# Mutating a nanobody against an HTH hxlR-type domain-containing protein

The target, an HTH hxlR-type domain-containing protein from Alphaproteobacteria: MTQDERRNCPIQRASNVMGDQWSLLILREFFLEGARRFQDLQDVLKVSPNTLSARLRKLEEGGVLERRKYSQNPPRWEYHLTKSGDALAPMMAALRIWGSAHTPDLPGQGK

The starting nanobody, numbered sequentially along the chain: QVQLQESGGGLVQPGGSLRLSCAASGTIEGIRRMGWYRQAPGKERELVASIFSNGFKLYAESVEGRFTISRDNVKNTLYLQMNSLKPEDTAMYYCRDFSSRSWGQGTQVTVSS

Predicted starting complex, target first:
């Protein structure tokens, strides 16, 4: 495999969109809860607003999430998985199975 | 617009089984992902199981191996088979279509000796 083939690898391209800790944990919330607002994600993940914004933007630009208005006056927004985002479900399930089998529970902090 | 109606809840002893149904009607051609949520008294709603249009299924860890989600595309009905029920499964169970944000009205499941 050449260097050009490595850079254009589908795993590399997918990794560029969602291949970091925060992106994976954000996706977990959508697969656990469905639609999420920015505040919902911030409350659960305890990540800085700047980091959360950057990851949500990356997922949105990658076509994995989309924003939808759920209130008009004032306008308020929530995020949803797209059709492309739904297609990540098998990967997220495999990740959870691997984590359950190969990583220990944290004392009093699992789940 | 999608309308959802749950049924099949009831009172059951620990270890028992129930099968929930959710009939979908209206503009159902846009439905991709559907799921079951539950809400116990004093708790927030949580996703229990979901099923995607390609048949892939996801479960909350607390119900994995005990619950099975399925969908009948001819009847446009979502099911949740709940086996080995525990008191902590006691909740109002809701059906949802993720695309339209539609919710059903809920069906009560009570697991008590």
């Amino acid at each position: 495999m050449t260097q050009d083939e490595r850079r254009n690898c589908p795993i590399q391209r997918a990794s560029n969109v969602m291949g970091d800790q925060w992106s994976l944990l954000i996706l977990r919330e959508f697969f656990l809860e469905g639609a999420r607002r920015f505040q919902d994600l911030q409350d659960v993940l305890k990540v800085s607003p700047n980091t959360l914004s950057a990851r949500l933007r990356k997922l949105e630009e990658g076509g994995v999430l989309e924003r939808r208005k759920y209130s008009q006056n004032p306008p308020r927004w929530e995020y949803h998985l797209t059709k492309s985002g739904d297609a990540l479900a098998p990967m997220m399930a495999a990740l959870r199975i691997w984590g359950s089998a190969h990583t220990p529970d944290l004392p009093g902090q699992g789940k | 617009q999608v309308q959802l109606q749950e049924s099949g809840g009831g009172l059951v002893q620990p270890g028992g089984s129930l099968r929930l149904s959710c009939a979908a009607s209206g503009t159902i051609e846009g439905i991709r992902r559907m799921g079951w949520y539950r809400q116990a008294p004093g708790k927030e709603r949580e996703l229990v199981a979901s099923i995607f249009s390609n048949g892939f299924k996801l479960y909350a860890e607390s119900v994995e191996g005990r619950f099975t989600i399925s969908r009948d595309n001819v009847k446009n009905t979502l099911y949740l088979q709940m086996n080995s029920l525990k008191p902590e499964d006691t909740a109002m169970y809701y059906c949802r279509d993720f695309s339209s944000r539609s919710w059903g009205q809920g069906t009560q499941v009570t697991v008590s000796s």

All structures and binding effects here were computed, and none was measured.

## Trial 1: R33M

The first mutation put methionine in place of Arg33, in the nanobody's CDR1. The starting design, our first parent, had no reliable pose from which to read contacts. R33M was expected to reduce affinity. It had no reliable pose either, and was dropped.

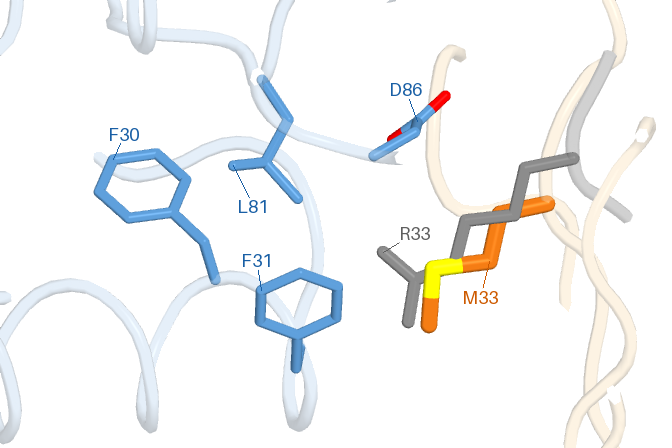
R33M near target Phe30, Phe31, Leu81 and Asp86, with the old side chain gray, the new one orange and target residues blue. Only one of the repeated predictions is pictured each time, with dashes for its possible hydrogen bonds; the text counts only contacts that most of the models share.

## Trial 2: R33K

Lysine kept the positive charge at the same position, whose contacts were still unknown. This too was expected to reduce affinity and was discarded. The pose remained uncertain, but charge alone did not appear to replace arginine.

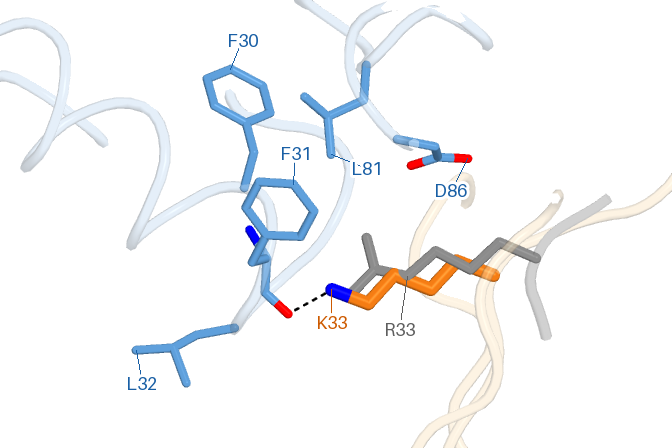
R33K with target Phe30, Phe31, Leu32, Leu81 and Asp86.

## Trial 3: R33H

Arg33 next became histidine, a shorter, mostly neutral ring. Expected affinity was about unchanged, so the parent stayed. No dependable pose emerged to explain why histidine was tolerated.

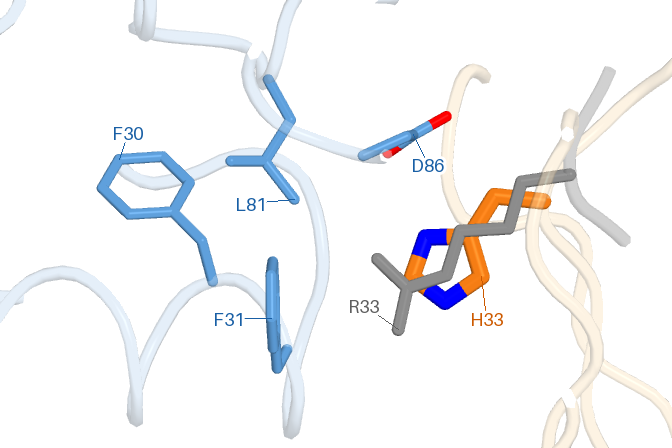
R33H beside target Phe30, Phe31, Leu81 and Asp86.

## Trial 4: R32K

The neighboring Arg32, also without known contacts, became lysine. The swap was expected to leave affinity much the same and was not kept. The nanobody's placement was still unresolved.

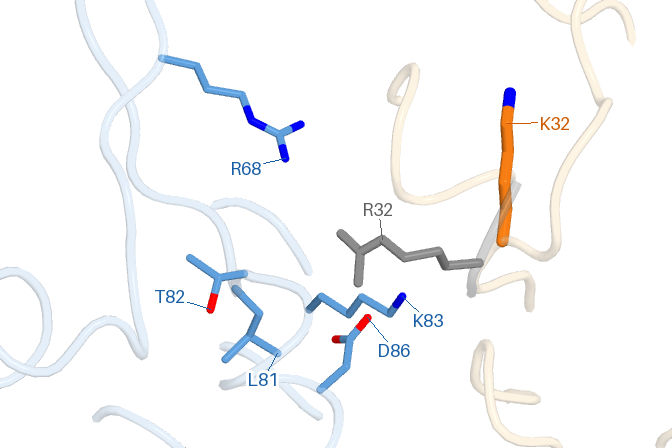
R32K with target Arg68, Leu81, Thr82, Lys83 and Asp86.

## Trial 5: R96N

In CDR3, the nanobody's Arg96, whose partners were likewise unknown, became asparagine. The mutation was expected to enhance affinity, and this design became the parent. A credible pose now appeared, although Asn96 made no consistent contact with the target, so any benefit was probably indirect.

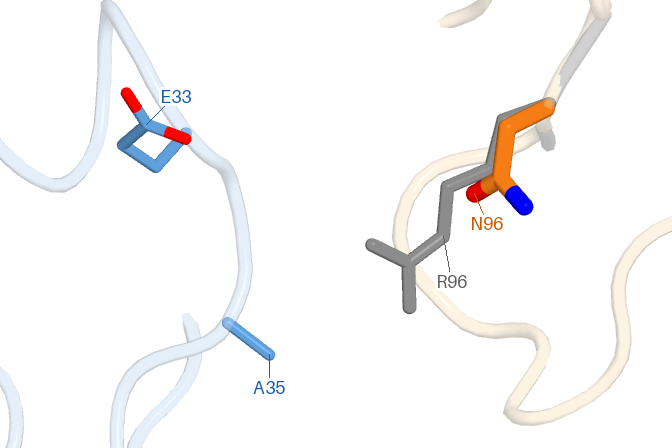
R96N near target Glu33 and Ala35.

## Trial 6: F56R

Phe56 in CDR2, which lay against Ala89, Pro90 and Ala93 on a target helix, became arginine. A large reduction in affinity was expected, and the parent stayed. The variant had no trustworthy pose. Those small, nonpolar target residues probably suited a ring but offered nothing to offset a buried charge.

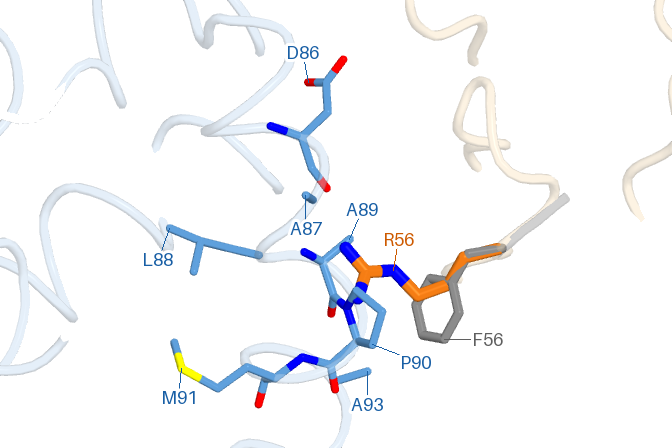
F56R laid onto the parent's pose, with target residues Asp86 through Met91 and Ala93.

## Trial 7: R32N

Nanobody Arg32 became asparagine. The arginine had formed a salt bridge with target Asp86, hydrogen-bonded to the Leu81 backbone and rested against Thr82 and Lys83, close to the like-charged Arg68. R32N was expected to reduce affinity and was rejected. The pose became uncertain, plausibly because a short, neutral side chain could not tie those partners together.

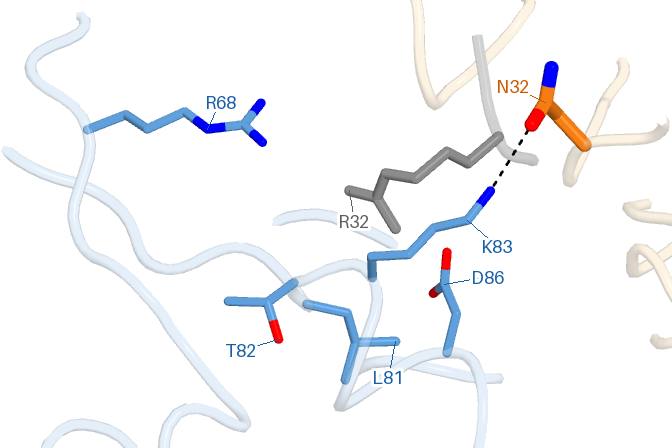
R32N among target Arg68, Leu81, Thr82, Lys83 and Asp86.

## Trial 8: Y59M

Methionine replaced CDR2's Tyr59, which had only grazed the target's Arg96. With affinity expected to be enhanced, this became the parent. Met59 hydrogen-bonded to that arginine through its backbone. Any residue has a backbone, so the new side chain may simply have let this segment settle differently.

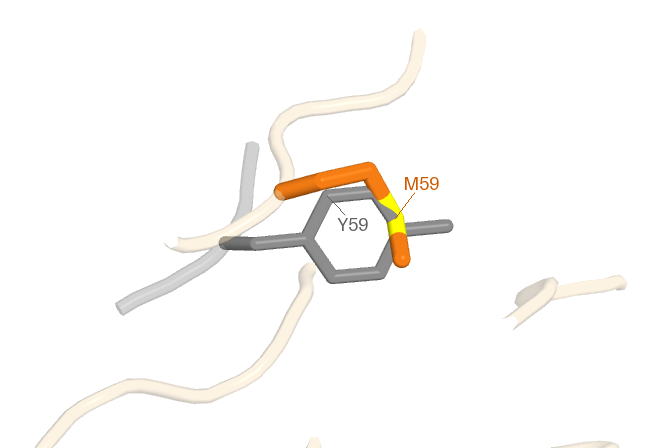
Y59M, with no target residue close enough to be drawn.

## Trial 9: F52V

Phe52 in CDR2, nestled against target Phe31, Asp86 and Ala89, was cut down to valine. This was expected to reduce affinity sharply and was not kept. No convincing pose remained. Valine probably could not fill the space between those helical residues.

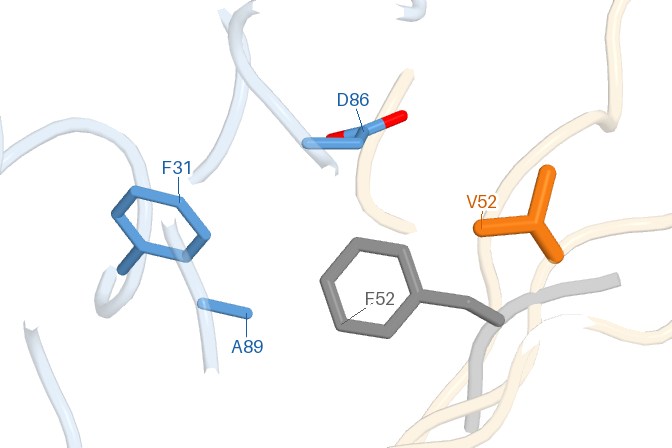
F52V with target Phe31, Asp86 and Ala89.

## Trial 10: R32G and L58F

Arg32 became glycine while CDR2's Leu58 became phenylalanine. The arginine had paired with target Asp86, hydrogen-bonded to the Leu81 and Thr82 backbones and leaned on Lys83; the leucine had brushed target Phe31, Ala89 and Ala93. Together, the mutations were expected to reduce affinity greatly, and both were dropped. The pose was no longer reliable. Losing arginine fitted the earlier R32N result, but the two effects could not be separated.

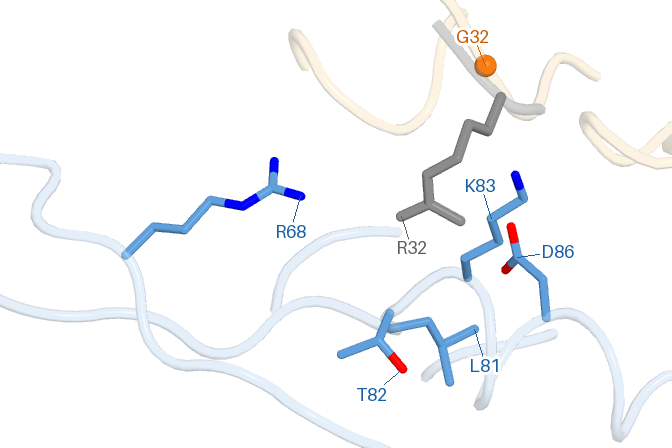
R32G near target Arg68, Leu81, Thr82, Lys83 and Asp86.

## Trial 11: S99N

Ser99 in CDR3, whose backbone hydrogen-bonded to target His80, became asparagine. Enhanced affinity was expected, and the mutation was carried forward. Asn99 bonded to Arg68 on a target strand through both backbone and side chain, its amide oxygen being a natural acceptor for arginine. Nanobody Arg101 also settled against target Glu78 and His80 and moved away from the like-charged Arg36, which may have helped.

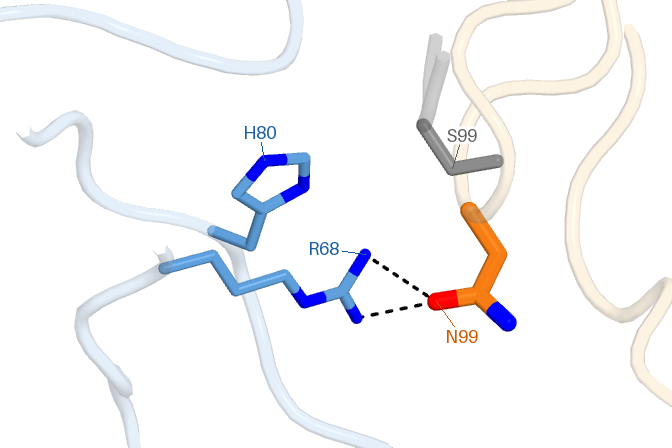
S99N with target Arg68 and His80.

## Trial 12: R101N

Asparagine then replaced that CDR3 arginine, which had touched target Ala35, Glu78 and His80 and formed a salt bridge with Glu78. R101N was expected to enhance affinity, making it the new parent. Yet Asn101 only skimmed Glu78, nanobody Arg33 lost a hydrogen bond to the target's Phe30 backbone, and nanobody Arg45 drew near target Arg36. These contacts did not explain the gain.

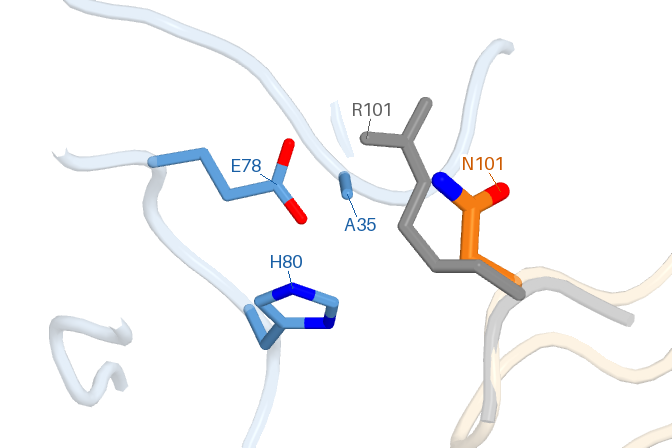
R101N beside target Ala35, Glu78 and His80.

## Trial 13: F98V

CDR3's Phe98, which covered Gly34 in a target loop, became valine. The expectation was a steep reduction in affinity, so the parent stood. Val98 made only glancing contact with Gly34 and His80. Nanobody Arg33 also stopped packing against target Phe31, and framework Tyr37 lost its hydrogen bond to the target's Leu32 backbone. Glycine leaves the backbone exposed, and a flat ring lying there probably steadied the surrounding contacts.

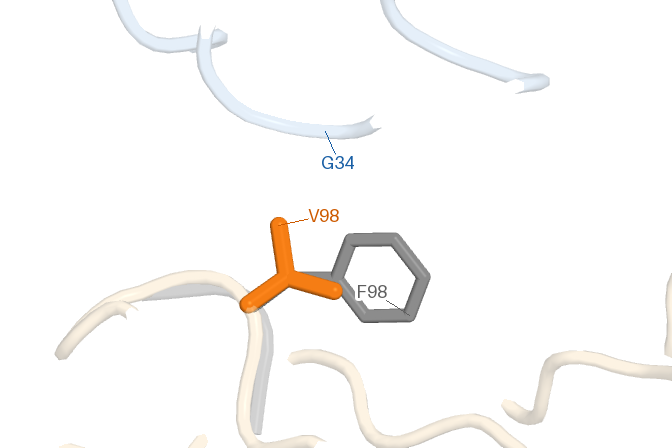
F98V with target Gly34.

## Trial 14: F56L

Phe56, still against target Ala89, Pro90 and Ala93, became leucine. This was expected to reduce affinity and was set aside. Leu56 kept Ala89 and Pro90 but missed Ala93. Taken with F56R, this suggested that the patch needed both nonpolar character and the ring's reach.

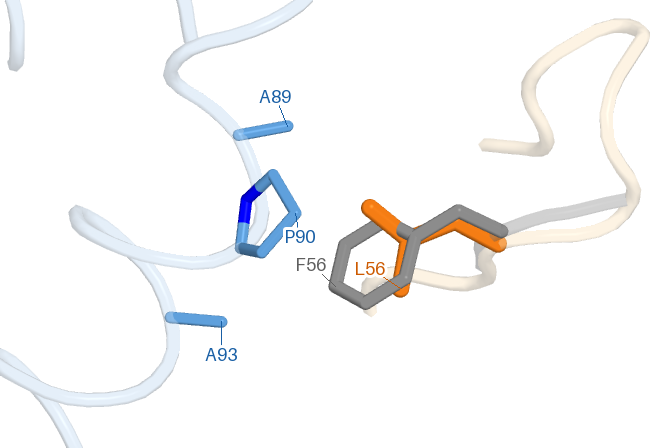
F56L against target Ala89, Pro90 and Ala93.

## Trial 15: R32N

R32N was tried on the current parent, where Arg32 contacted target Asp86, Lys83 and the Leu81 backbone. Here it was expected to reduce affinity severely, and it was discarded. Asn32 managed a hydrogen bond to Lys83 but lost the salt bridge and backbone bond, apparently a poor exchange.

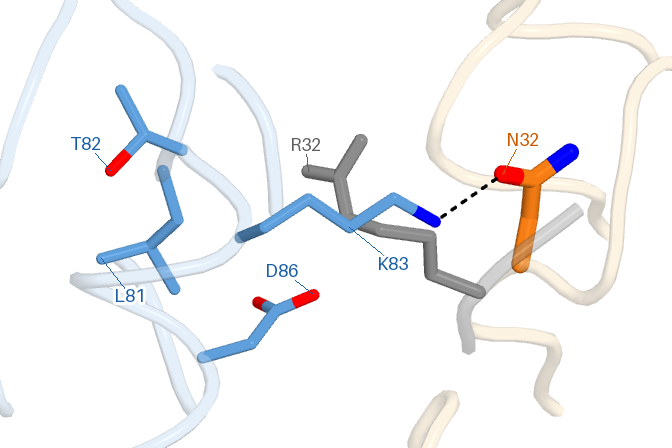
R32N with target Leu81, Thr82, Lys83 and Asp86.

## Trial 16: F52W

Tryptophan replaced Phe52 against target Phe31, Asp86 and Ala89. Affinity was expected to be much reduced, and phenylalanine stayed. Trp52 touched the same residues, so the contacts alone gave no explanation. Since valine had also fared badly, the site may have been closely fitted to phenylalanine's size.

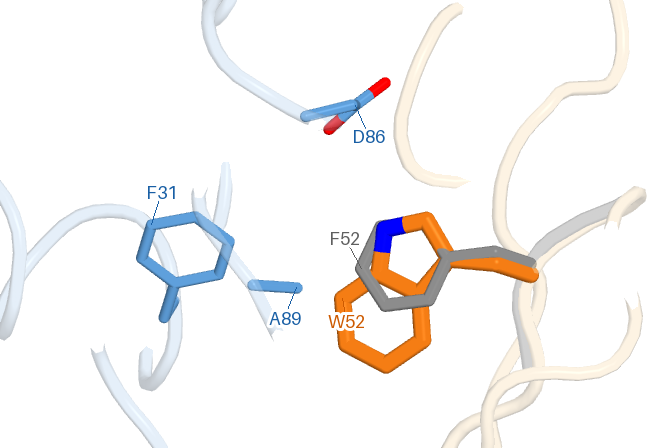
F52W among target Phe31, Asp86 and Ala89.

## Trial 17: R32K

Lysine was tried again at Arg32, now with its bonds to target Asp86 and the Leu81 backbone in place. The mutation was expected to reduce affinity drastically and was rejected. It left no dependable pose. Lysine's single amino group probably could not serve both partners as arginine's forked tip did. The neutral result in trial 4 may have reflected a parent with no settled interface to lose.

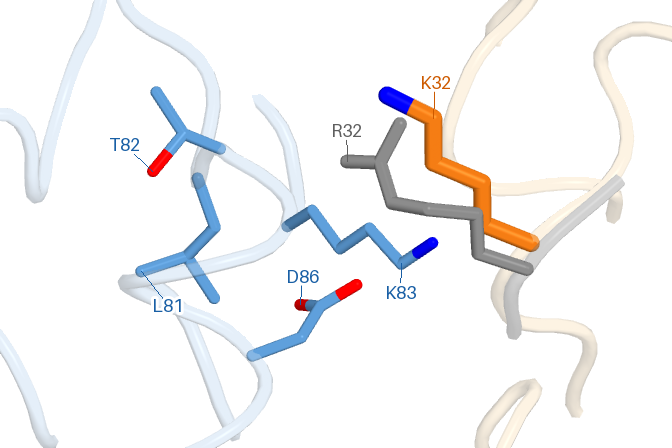
R32K near target Leu81, Thr82, Lys83 and Asp86.

## Trial 18: N99A

Nanobody Asn99, bonded to target Arg68 through backbone and side chain, was trimmed to alanine. Reduced affinity was expected, so asparagine remained. Ala99 kept only the backbone bond, suggesting that the amide itself contributed.

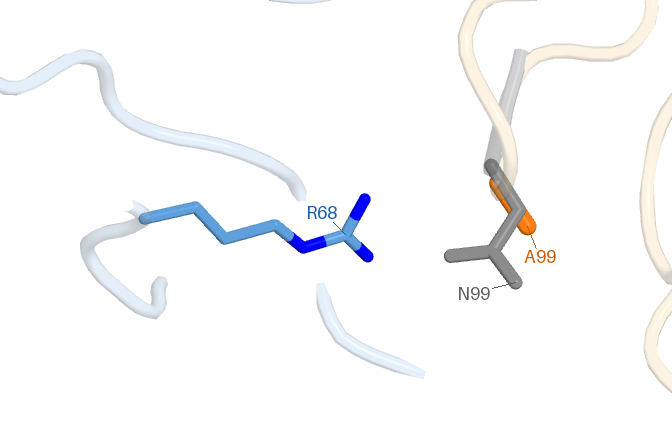
N99A with target Arg68.

## Trial 19: N54S and N96R

Asn54 in CDR2 became serine, and Asn96 in CDR3 reverted to arginine. Neither asparagine had held a lasting target contact. The pair was expected to enhance affinity, and both were kept. Ser54 made no stable contact either, while nanobody Arg96 hydrogen-bonded to the target's Glu33 backbone. That bond was a plausible contributor, but neither mutation was tested alone on this parent. Removing the same arginine had helped in trial 5, so its value may have depended on the other mutations.

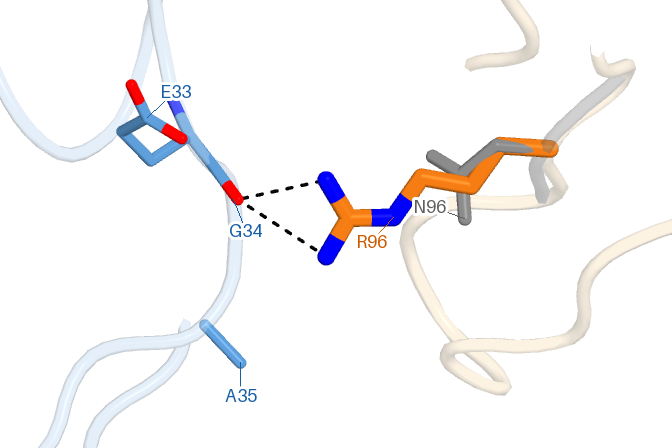
N96R beside target Glu33, Gly34 and Ala35.

## The resulting design

Trial 19 gave the best design overall: QVQLQESGGGLVQPGGSLRLSCAASGTIEGIRRMGWYRQAPGKERELVASIFSSGFKLMAESVEGRFTISRDNVKNTLYLQMNSLKPEDTAMYYCRDFNSNSWGQGTQVTVSS

It differed from the start by N54S, Y59M, S99N and R101N, had a confidently modelled interface, and was expected to have far higher affinity.

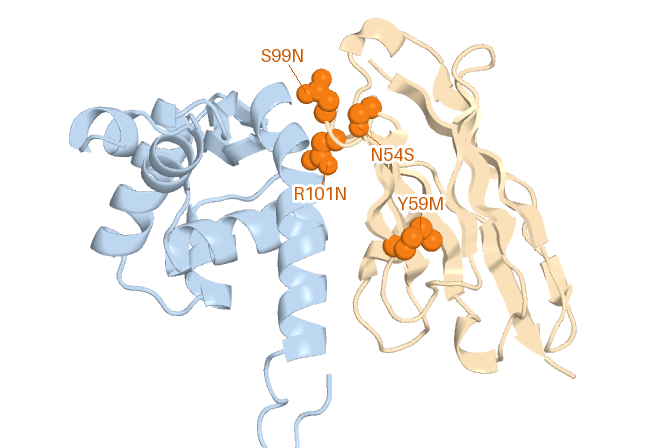
The final complex, with the target pale blue, the nanobody pale orange and side chains that differ from the start as orange spheres.

## What this target wants from a binder

The predictions favored three nanobody phenylalanines: Phe52 against target Phe31, Asp86 and Ala89; Phe56 across Ala89, Pro90 and Ala93; and Phe98 over Gly34. Smaller side chains were disfavored at all three, as were tryptophan at 52 and arginine at 56.

Among polar residues, they favored nanobody Arg32, reaching both target Asp86 and the Leu81 backbone, and Asn99, bonding to target Arg68. Once the interface had formed, even lysine was a poor substitute at 32, and alanine fell short at 99.

Nanobody Arg33, Tyr37 and Arg96 also bonded to the target backbone at Phe31, Leu32 and Glu33 respectively, while framework Glu61 formed a salt bridge with the target's Arg96. Tyr37 and Glu61 were never varied, so their importance remained untested.

Away from these contacts, the predictions preferred methionine to tyrosine at nanobody position 59 and asparagine to arginine at 101, even at the cost of a salt bridge. Overall, they favored tuning those edges while leaving the three rings and Arg32 intact.